A binder for this site on a PpiC domain-containing protein from Nitrospinota had to solve a mixed chemical problem: covering a largely hydrophobic helical surface while accommodating the acidic and basic side chains around it. All structures and binding effects described here were predicted by computation, and none was measured in a laboratory.

Target sequence: MASSRKVQIRHIVVAKEDVANLLKETIEAVSGEVPRVKMLMRLAEKYSLCKSKDEGGNLGWLDLNWEDFSPGSFSSPSQEYFTFDNHEFEAHLRAEGKRQALNKGVVYGPVETPQGRHIFMIAQENITHRL

Starting minibinder, 63 residues: QSMAELARALEEAIEQGASSEEIRRLFAKLLIMQFYDELNGDASDEEKEEADRIISAYINSVR

Predicted structure:
């Protein structure tokens, strides 16, 4: 029995691990799933090095349970994966999703890529079950 | 404690060479205060600008 779990990912990219850890800790100090996402969006708009900062760190939607032979595939009716520079980050997300459940309300990272240090959250999810 | 008072406390802690843990604690409190001020706070534009300057200076100085 197969399922599809699509998640909207928001992230912040900074140059230094110490800054990434500080921002992660700051978001974690805010109580509640929705306030944490809002805090992440505000911090992304102000400090993120990624172009996604203009949309509060939004990277679009990713299907964590679907295996795709073509990496870099985010899909959303109104949003697109913004740069190929996030391919390594996407690969991390897929690997981590296979290793453990990725949950809303949890701040993950830092993940190192050539673009810097990423911290991220699942902002929204859509789970579809097949019978 | 006002946003201006917290921003000054952070700036003074940095100048006085306070522990990294204390500086990070003050930094996190200031960011959280700014976040909640956007929802229902009464900080002046001057207070917000000063806090933003101090925060940005710290972030850029952590190298």
């Amino acid at each position: 029995m197969a399922s599809s779990r699509k998640v909207q990912i928001r992230h912040i990219v900074v140059a230094k691990e110490d800054v990434a850890n500080l921002l992660k800790e700051t978001i974690e100090a805010v109580s509640g799933e929705v306030p944490r996402v809002k805090m992440l969006m505000r911090l992304a708009e102000k400090y993120s090095l990624c172009k996604s900062k203009d949309e509060g760190g939004n990277l679009g939607w990713l299907d964590l349970n679907w295996e795709d032979f073509s990496p870099g595939s985010f899909s959303s009716p109104s949003q697109e994966y913004f740069t190929f520079d996030n391919h390594e980050f996407e690969a991390h997300l897929r690997a981590e999703g296979k290793r453990q459940a990725l949950n809303k309300g949890v701040v993950y990272g830092p993940v190192e890529t050539p673009q810097g240090r990423h911290i991220f959250m699942i902002a929204q999810e859509n789970i579809t079950h097949r019978l | 404690q006002s946003m201006a008072e917290l921003a000054r406390a952070l700036e003074e802690a940095i100048e006085q060479g306070a522990s990294s843990e204390e500086i990070r604690r003050l930094f996190a409190k200031l960011l959280i205060m700014q976040f909640y001020d956007e929802l229902n706070g009464d900080a002046s534009d001057e207070e917000k600008e000063e806090a933003d300057r101090i925060i940005s200076a710290y972030i850029n100085s952590v190298r």

Binder helices 2 and 3 formed most of the starting interface. Each mutant was made from the best design so far. Residues belong to the binder unless marked as the target's.

## S20N, A28T and L31N

In helix 2, S20 had no steady contact, A28 touched target T26, and L31 lay against target T26 and L43. Predicted binding was much stronger, and all three mutations were carried forward. N31 kept target T26 and hydrogen-bonded to target R42, as Q34 now did too, while T28 made only light contacts and N20 no steady ones. The new polar pairing may have helped, but no single mutation could be credited.

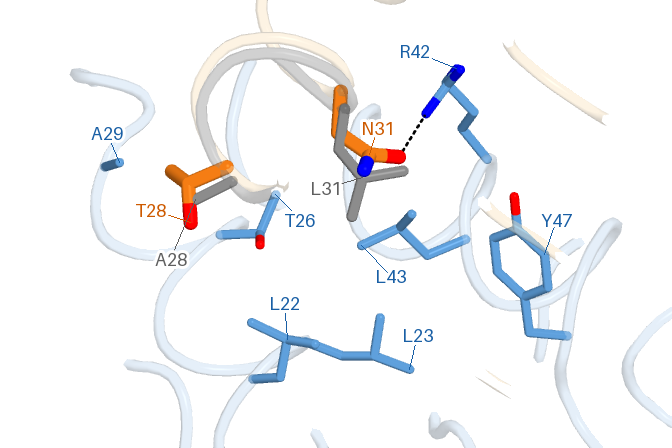
L31N and A28T, with old side chains gray, new ones orange and target residues, including T26, R42 and L43, blue. Each close-up shows one of several predicted models, with close polar atoms joined by dashes; a bond that most other predictions lack is treated as absent in the text.

## I32V

I32, in helix 2, rested against target A29. Shortening it to valine left predicted binding about the same, and isoleucine stayed. V32 only brushed target T26, A29, V30 and M39, while T28 gained a hydrogen bond to target T26. A slightly smaller hydrophobic group appeared tolerable.

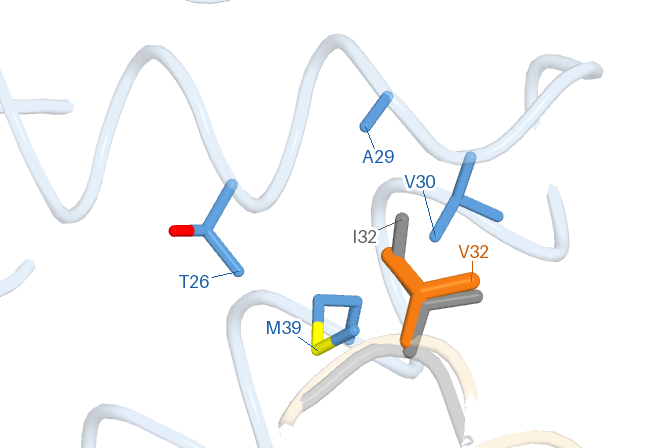
I32V beside target T26, A29, V30 and M39.

## R24Y, I32L and I59F

R24 in helix 2 touched target L22 and formed a salt bridge with target E25, I32 met target A29, and I59 in helix 3 met target Y47. The predicted effect was negative. Y24 lacked the salt bridge, although L32 added target V30 and F59 added target V19 and L23. Elsewhere, F35 lost target R42 and Y58 lost target L22, so the new side chains may have disturbed neighboring packing.

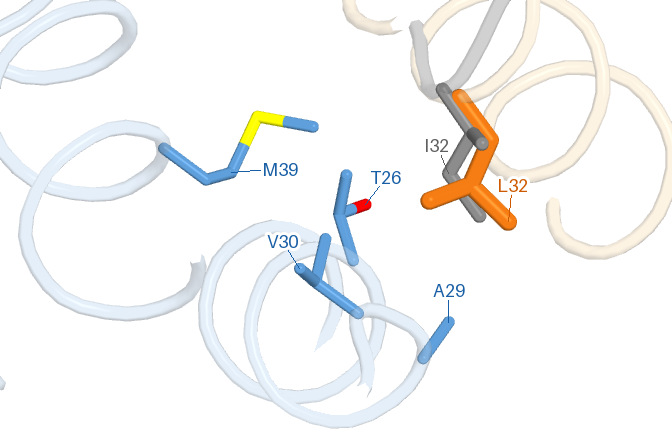
I32L near target A29 and V30.

## D52E

D52, in helix 3, formed a salt bridge with target K46. With glutamate there, predicted binding was weaker. The bridge persisted, so the contacts did not explain the loss; a longer, more flexible side chain may have cost more to hold in place.

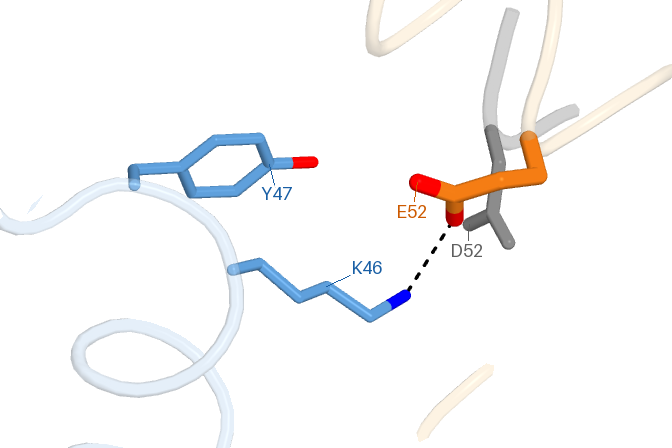
D52E with target K46 and Y47.

## F27Y, E38A and I59A

In helix 2, F27 covered target L22 and L23, and E38 made a salt bridge with target R42; I59 touched target Y47. The predicted effect was strongly negative. The binder could not be placed reliably, leaving no new contacts to interpret. Removing a charge pair and hydrophobic bulk while adding a hydroxyl plausibly took away too much support at once.

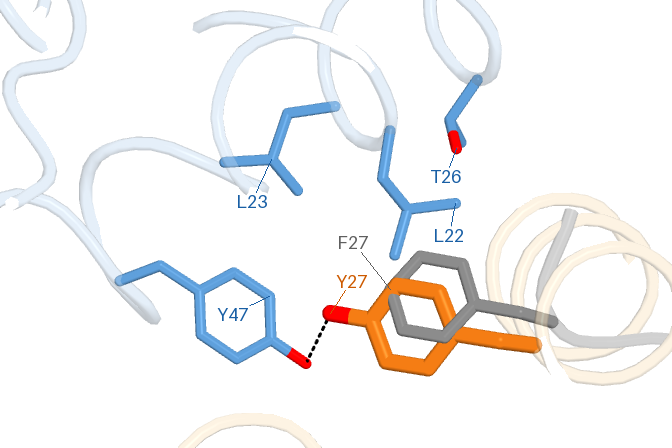
F27Y with target L22, L23, T26 and Y47.

## R24Q, Q34L and F35K

Along helix 2, R24 paired with target E25, Q34 hydrogen-bonded to target R42, and F35 lay across target P35, K38, M39 and R42. This mutant had weaker predicted binding. Q24 traded the salt bridge for a hydrogen bond to the backbone of target L22, L34 only grazed target R42, and K35 lost target P35. Lysine beside the positive target K38 and R42 was one possible cause.

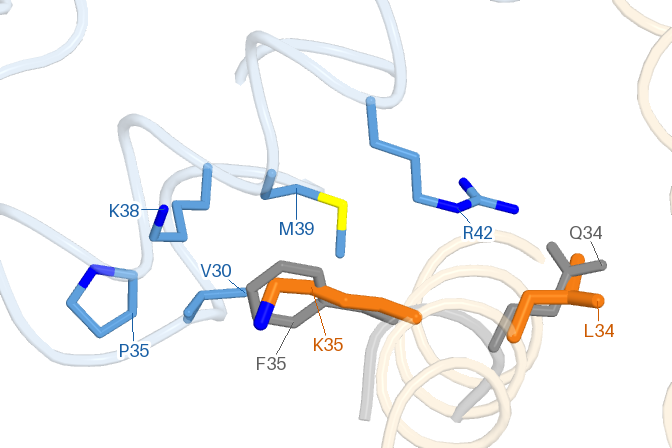
F35K and Q34L facing target P35, K38, M39 and R42.

## Q34M

Q34 both lay against target R42 and hydrogen-bonded to it. The predicted effect of methionine was neutral, and glutamine remained. M34 made little contact with the arginine, while T28 gained a hydrogen bond to target T26. The glutamine's bond therefore seemed dispensable, or its loss was offset.

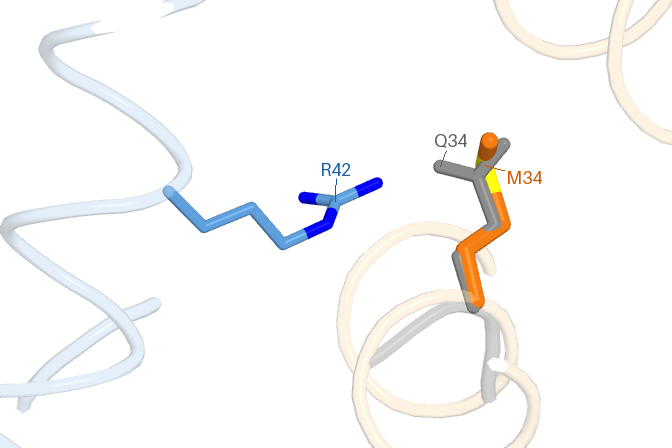
Q34M next to target R42.

## R24K

R24 spanned target L22 and the acidic target E25. Predicted binding was essentially unchanged with lysine, which was not adopted. K24 kept the leucine contact without the salt bridge, suggesting that this charge pair contributed little.

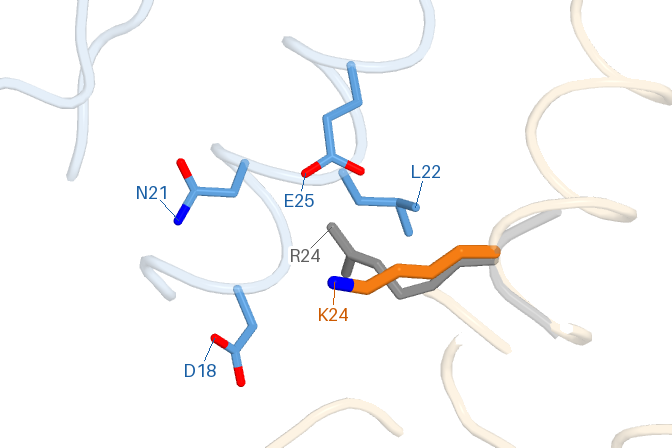
R24K among target D18, N21, L22 and E25.

## T28L

T28 sat in light contact with target L22, T26 and A29. Leucine made predicted binding weaker. L28 pressed against target E25 and T26, but R24 exchanged its salt bridge for a hydrogen bond to the backbone of target D18, and Y58 lost target L22. The extra bulk may have shifted how the helices sat.

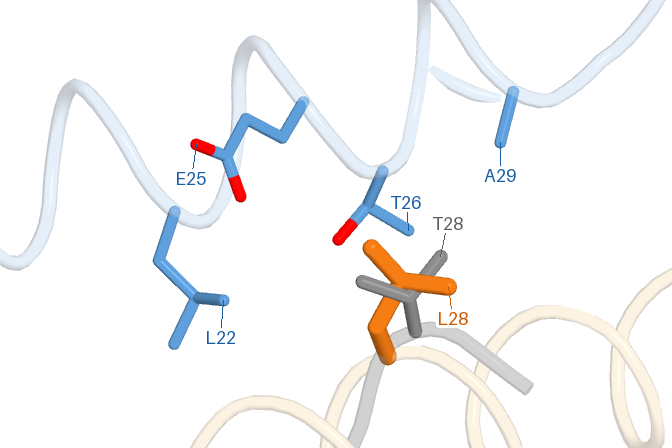
T28L opposite target L22, E25, T26 and A29.

## F27Y

F27, which contacted target L22 and L23, was now mutated alone. The predicted effect was negative. Y27 retained only target L22, and I55 lost target Y47. The hydroxyl was probably a poor match for the leucines, whose side chains could not replace its hydrogen bonds to water.

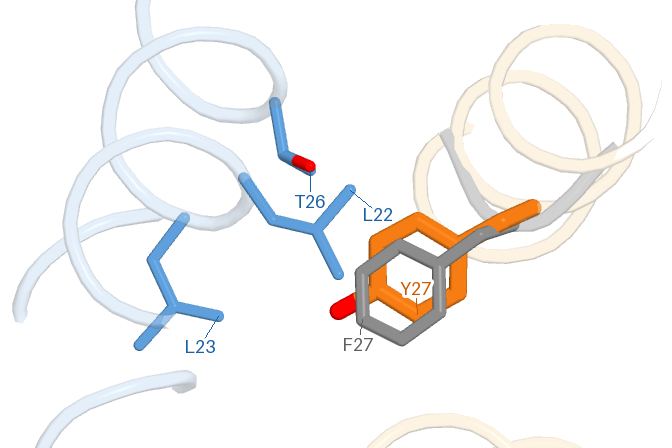
F27Y beside target L22, L23 and T26.

## I59M

I59 leaned on the ring of target Y47. Predicted binding became stronger with methionine, making this the best design so far. M59 kept that contact, while R24 hydrogen-bonded to the backbone of target D18 and T28 to target T26; the D52 salt bridge and the Y58 contact with target L22 disappeared. An unbranched, flexible side chain may have let the interface settle more comfortably.

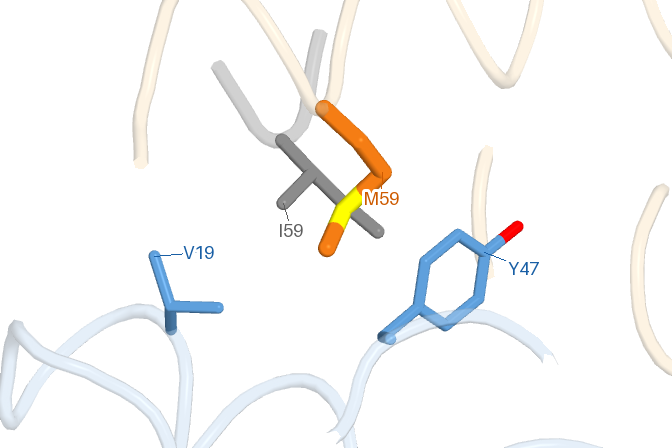
I59M with target V19 and Y47.

## R24Y, Y36L and E38R

R24 engaged target D18, L22 and E25, Y36 in helix 2 skimmed target V30 and S31, and E38 paired with target R42. Together the mutations gave much weaker predicted binding. Y24 kept only target L22, L36 had no steady partner, and R38 put a positive charge near target R42, which lost its hydrogen bond to N31. Repulsion was a likely contributor, though it was not tested alone.

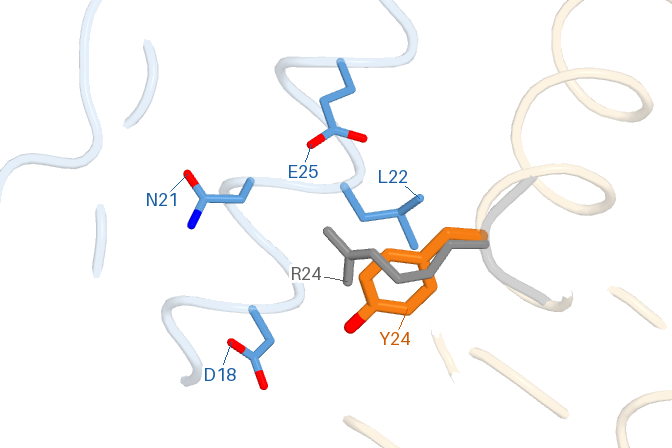
R24Y near target D18, L22 and E25.

## R63P

R63, at the end of the terminal loop, made glancing contacts with target K16, K46 and Y47. The predicted effect was positive, and proline was carried forward. P63 lightly met target K16 and D18. D52 regained target K46, Y58 regained target L22 and M59 reached target V19, although the recently gained R24 and T28 hydrogen bonds vanished. Removing a positive charge near the lysines, or stiffening the tail, could explain the gain.

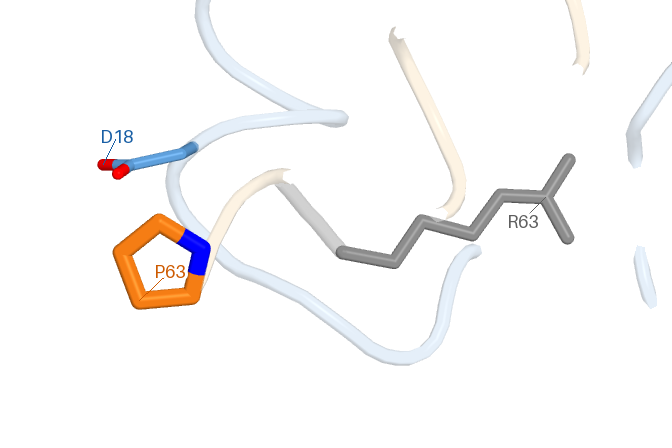
R63P near target D18, with the old binder laid onto the new pose.

## I32T

I32 now rested on target A29 and V30. Threonine led to weaker predicted binding. T32 was only loosely in touch with those residues and target M39. Since the similarly sized valine had been tolerated earlier, polarity on this hydrophobic patch was a likelier cause than size.

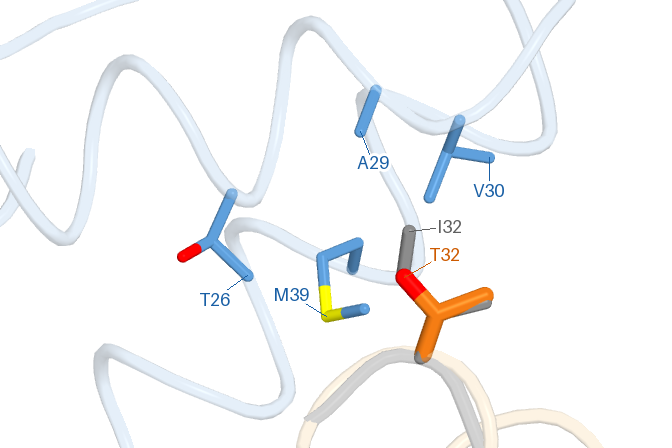
I32T facing target A29, V30 and M39.

## F27L, T28D and Y58A

F27 and the helix 3 residue Y58 both contacted target L22, while T28 grazed target E25, T26 and A29. Predicted binding was far weaker. No dependable bound arrangement emerged. Stripping both rings from the leucine and placing an acid near target E25 may each have contributed.

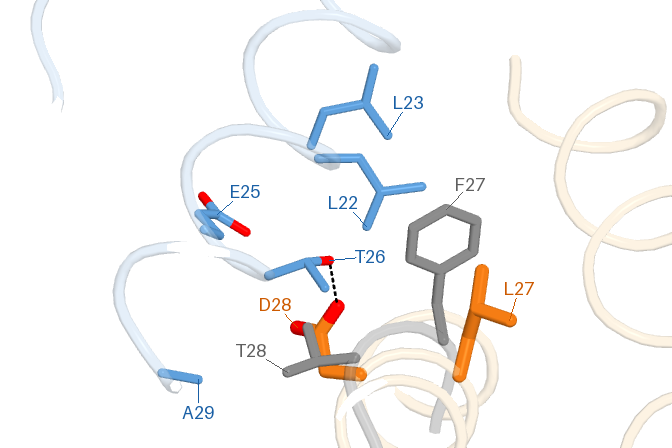
T28D and F27L with target L22, L23, E25 and T26.

## Q34N

Q34 offered its amide to target R42 in a hydrogen bond. Shortening it to asparagine had a large negative predicted effect. N34 still made the bond, and I55 and V62 gained contacts with target Y47 and V19, respectively, so the contacts left the result unexplained. Asparagine's poorer fit to helices was a possible reason, consistent with the earlier tolerance of methionine, a good helix former.

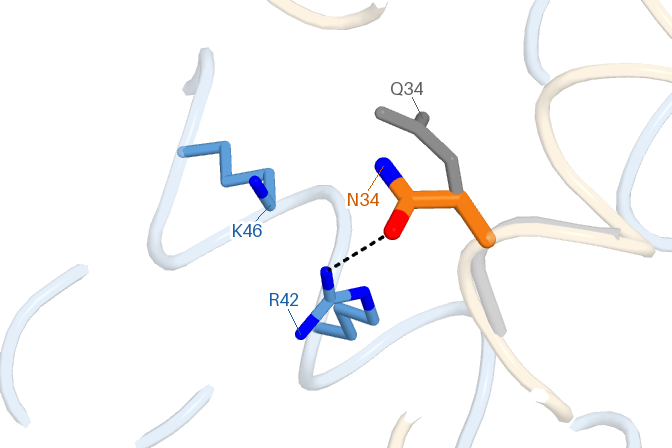
Q34N beside target R42 and K46.

## N31D

At this stage N31 lay against target T26. With aspartate, predicted binding was much weaker. D31 formed a salt bridge with target R42, but farther away M59 lost target V19, V62 lost target D18, and the N60 backbone lost its hydrogen bond to target K16. The bridge may not have repaid the cost of partly burying a charge and shifting the binder.

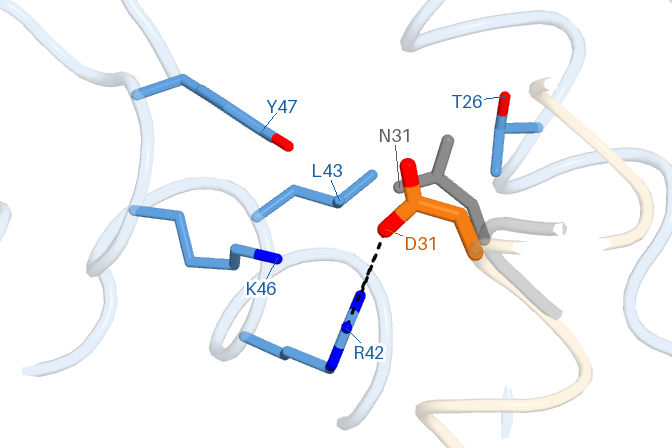
N31D among target T26, R42, L43 and K46.

## E50A, A51G and S56Q

In helix 3, E50 and A51 had no lasting target contact, and S56 just reached target Y47. The combined predicted effect was strongly negative. Q56 settled against the tyrosine, A50 and G51 remained without steady partners, and I32 lost target V30 as F35 gained it. The contacts offered no clear explanation, but glycine may have destabilized the helix.

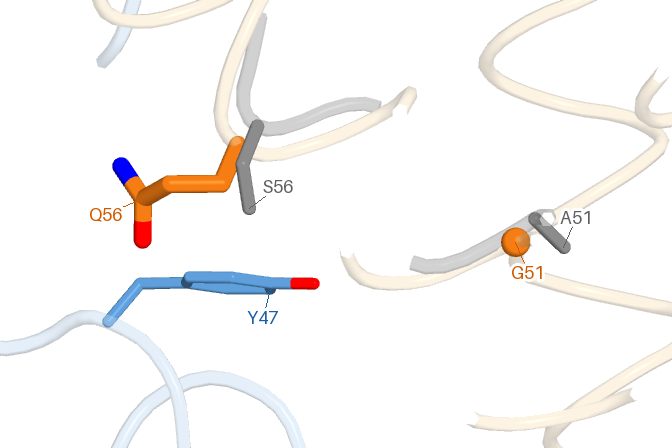
S56Q and A51G with target Y47.

## S56Y

S56, in marginal contact with target Y47, was next mutated alone. Predicted binding stayed about level, so serine was kept. Y56 lay against the target ring, apparently without net benefit. This tolerance of bulk hinted that the previous mutant's loss arose at position 50 or 51.

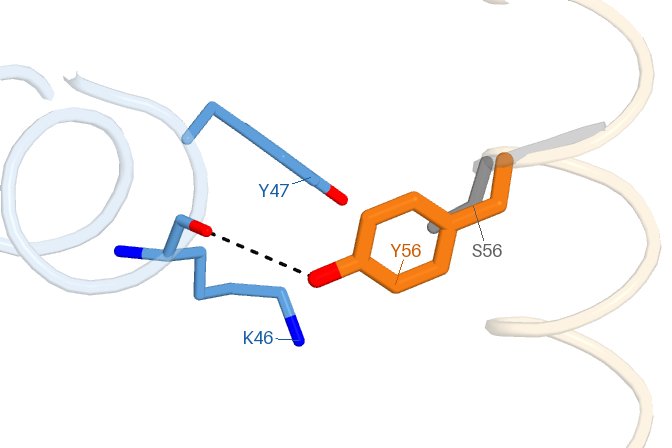
S56Y near target K46 and Y47.

## The final design and what the predictions favored

The best design overall carried S20N, A28T, L31N, I59M and R63P. Its predicted binding was much stronger than that of the starting design, and its interface was modelled with confidence.

Final sequence: QSMAELARALEEAIEQGASNEEIRRLFTKLNIMQFYDELNGDASDEEKEEADRIISAYMNSVP

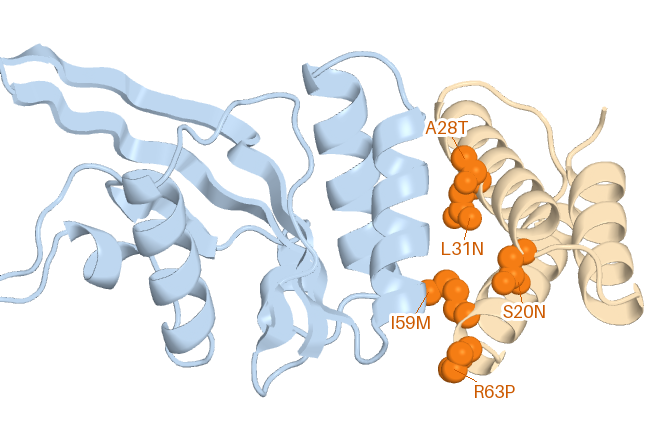
The whole final complex, with the target pale blue, the binder pale orange and side chains that differ from the start as orange spheres.

The predictions favored hydrophobic cover across the target's helices: F27 and Y58 on target L22, isoleucine or valine at 32 near target A29 and V30, F35 against target K38, M39 and R42, and flexible M59 on target V19 and Y47. Around target R42, the preferred set was neutral N31, a helix-friendly glutamine or methionine at 34, and acidic E38, although N31 arrived in a group and F35, E38 and Y58 were never mutated alone. At the edges, the models favored arginine or lysine at 24, short acidic D52 opposite target K46, and proline over arginine at the end of a tail whose backbone bonded to target K16.

They argued against a hydroxyl at 27 or 32, leucine's bulk at 28, an acid at 31 and asparagine at 34, and less certainly against positive charges near target R42 and glycine in helix 3. Extra contacts alone did not ensure stronger predicted binding: this target appeared to favor side chains that matched its local polarity while preserving the binder's helices and their packing.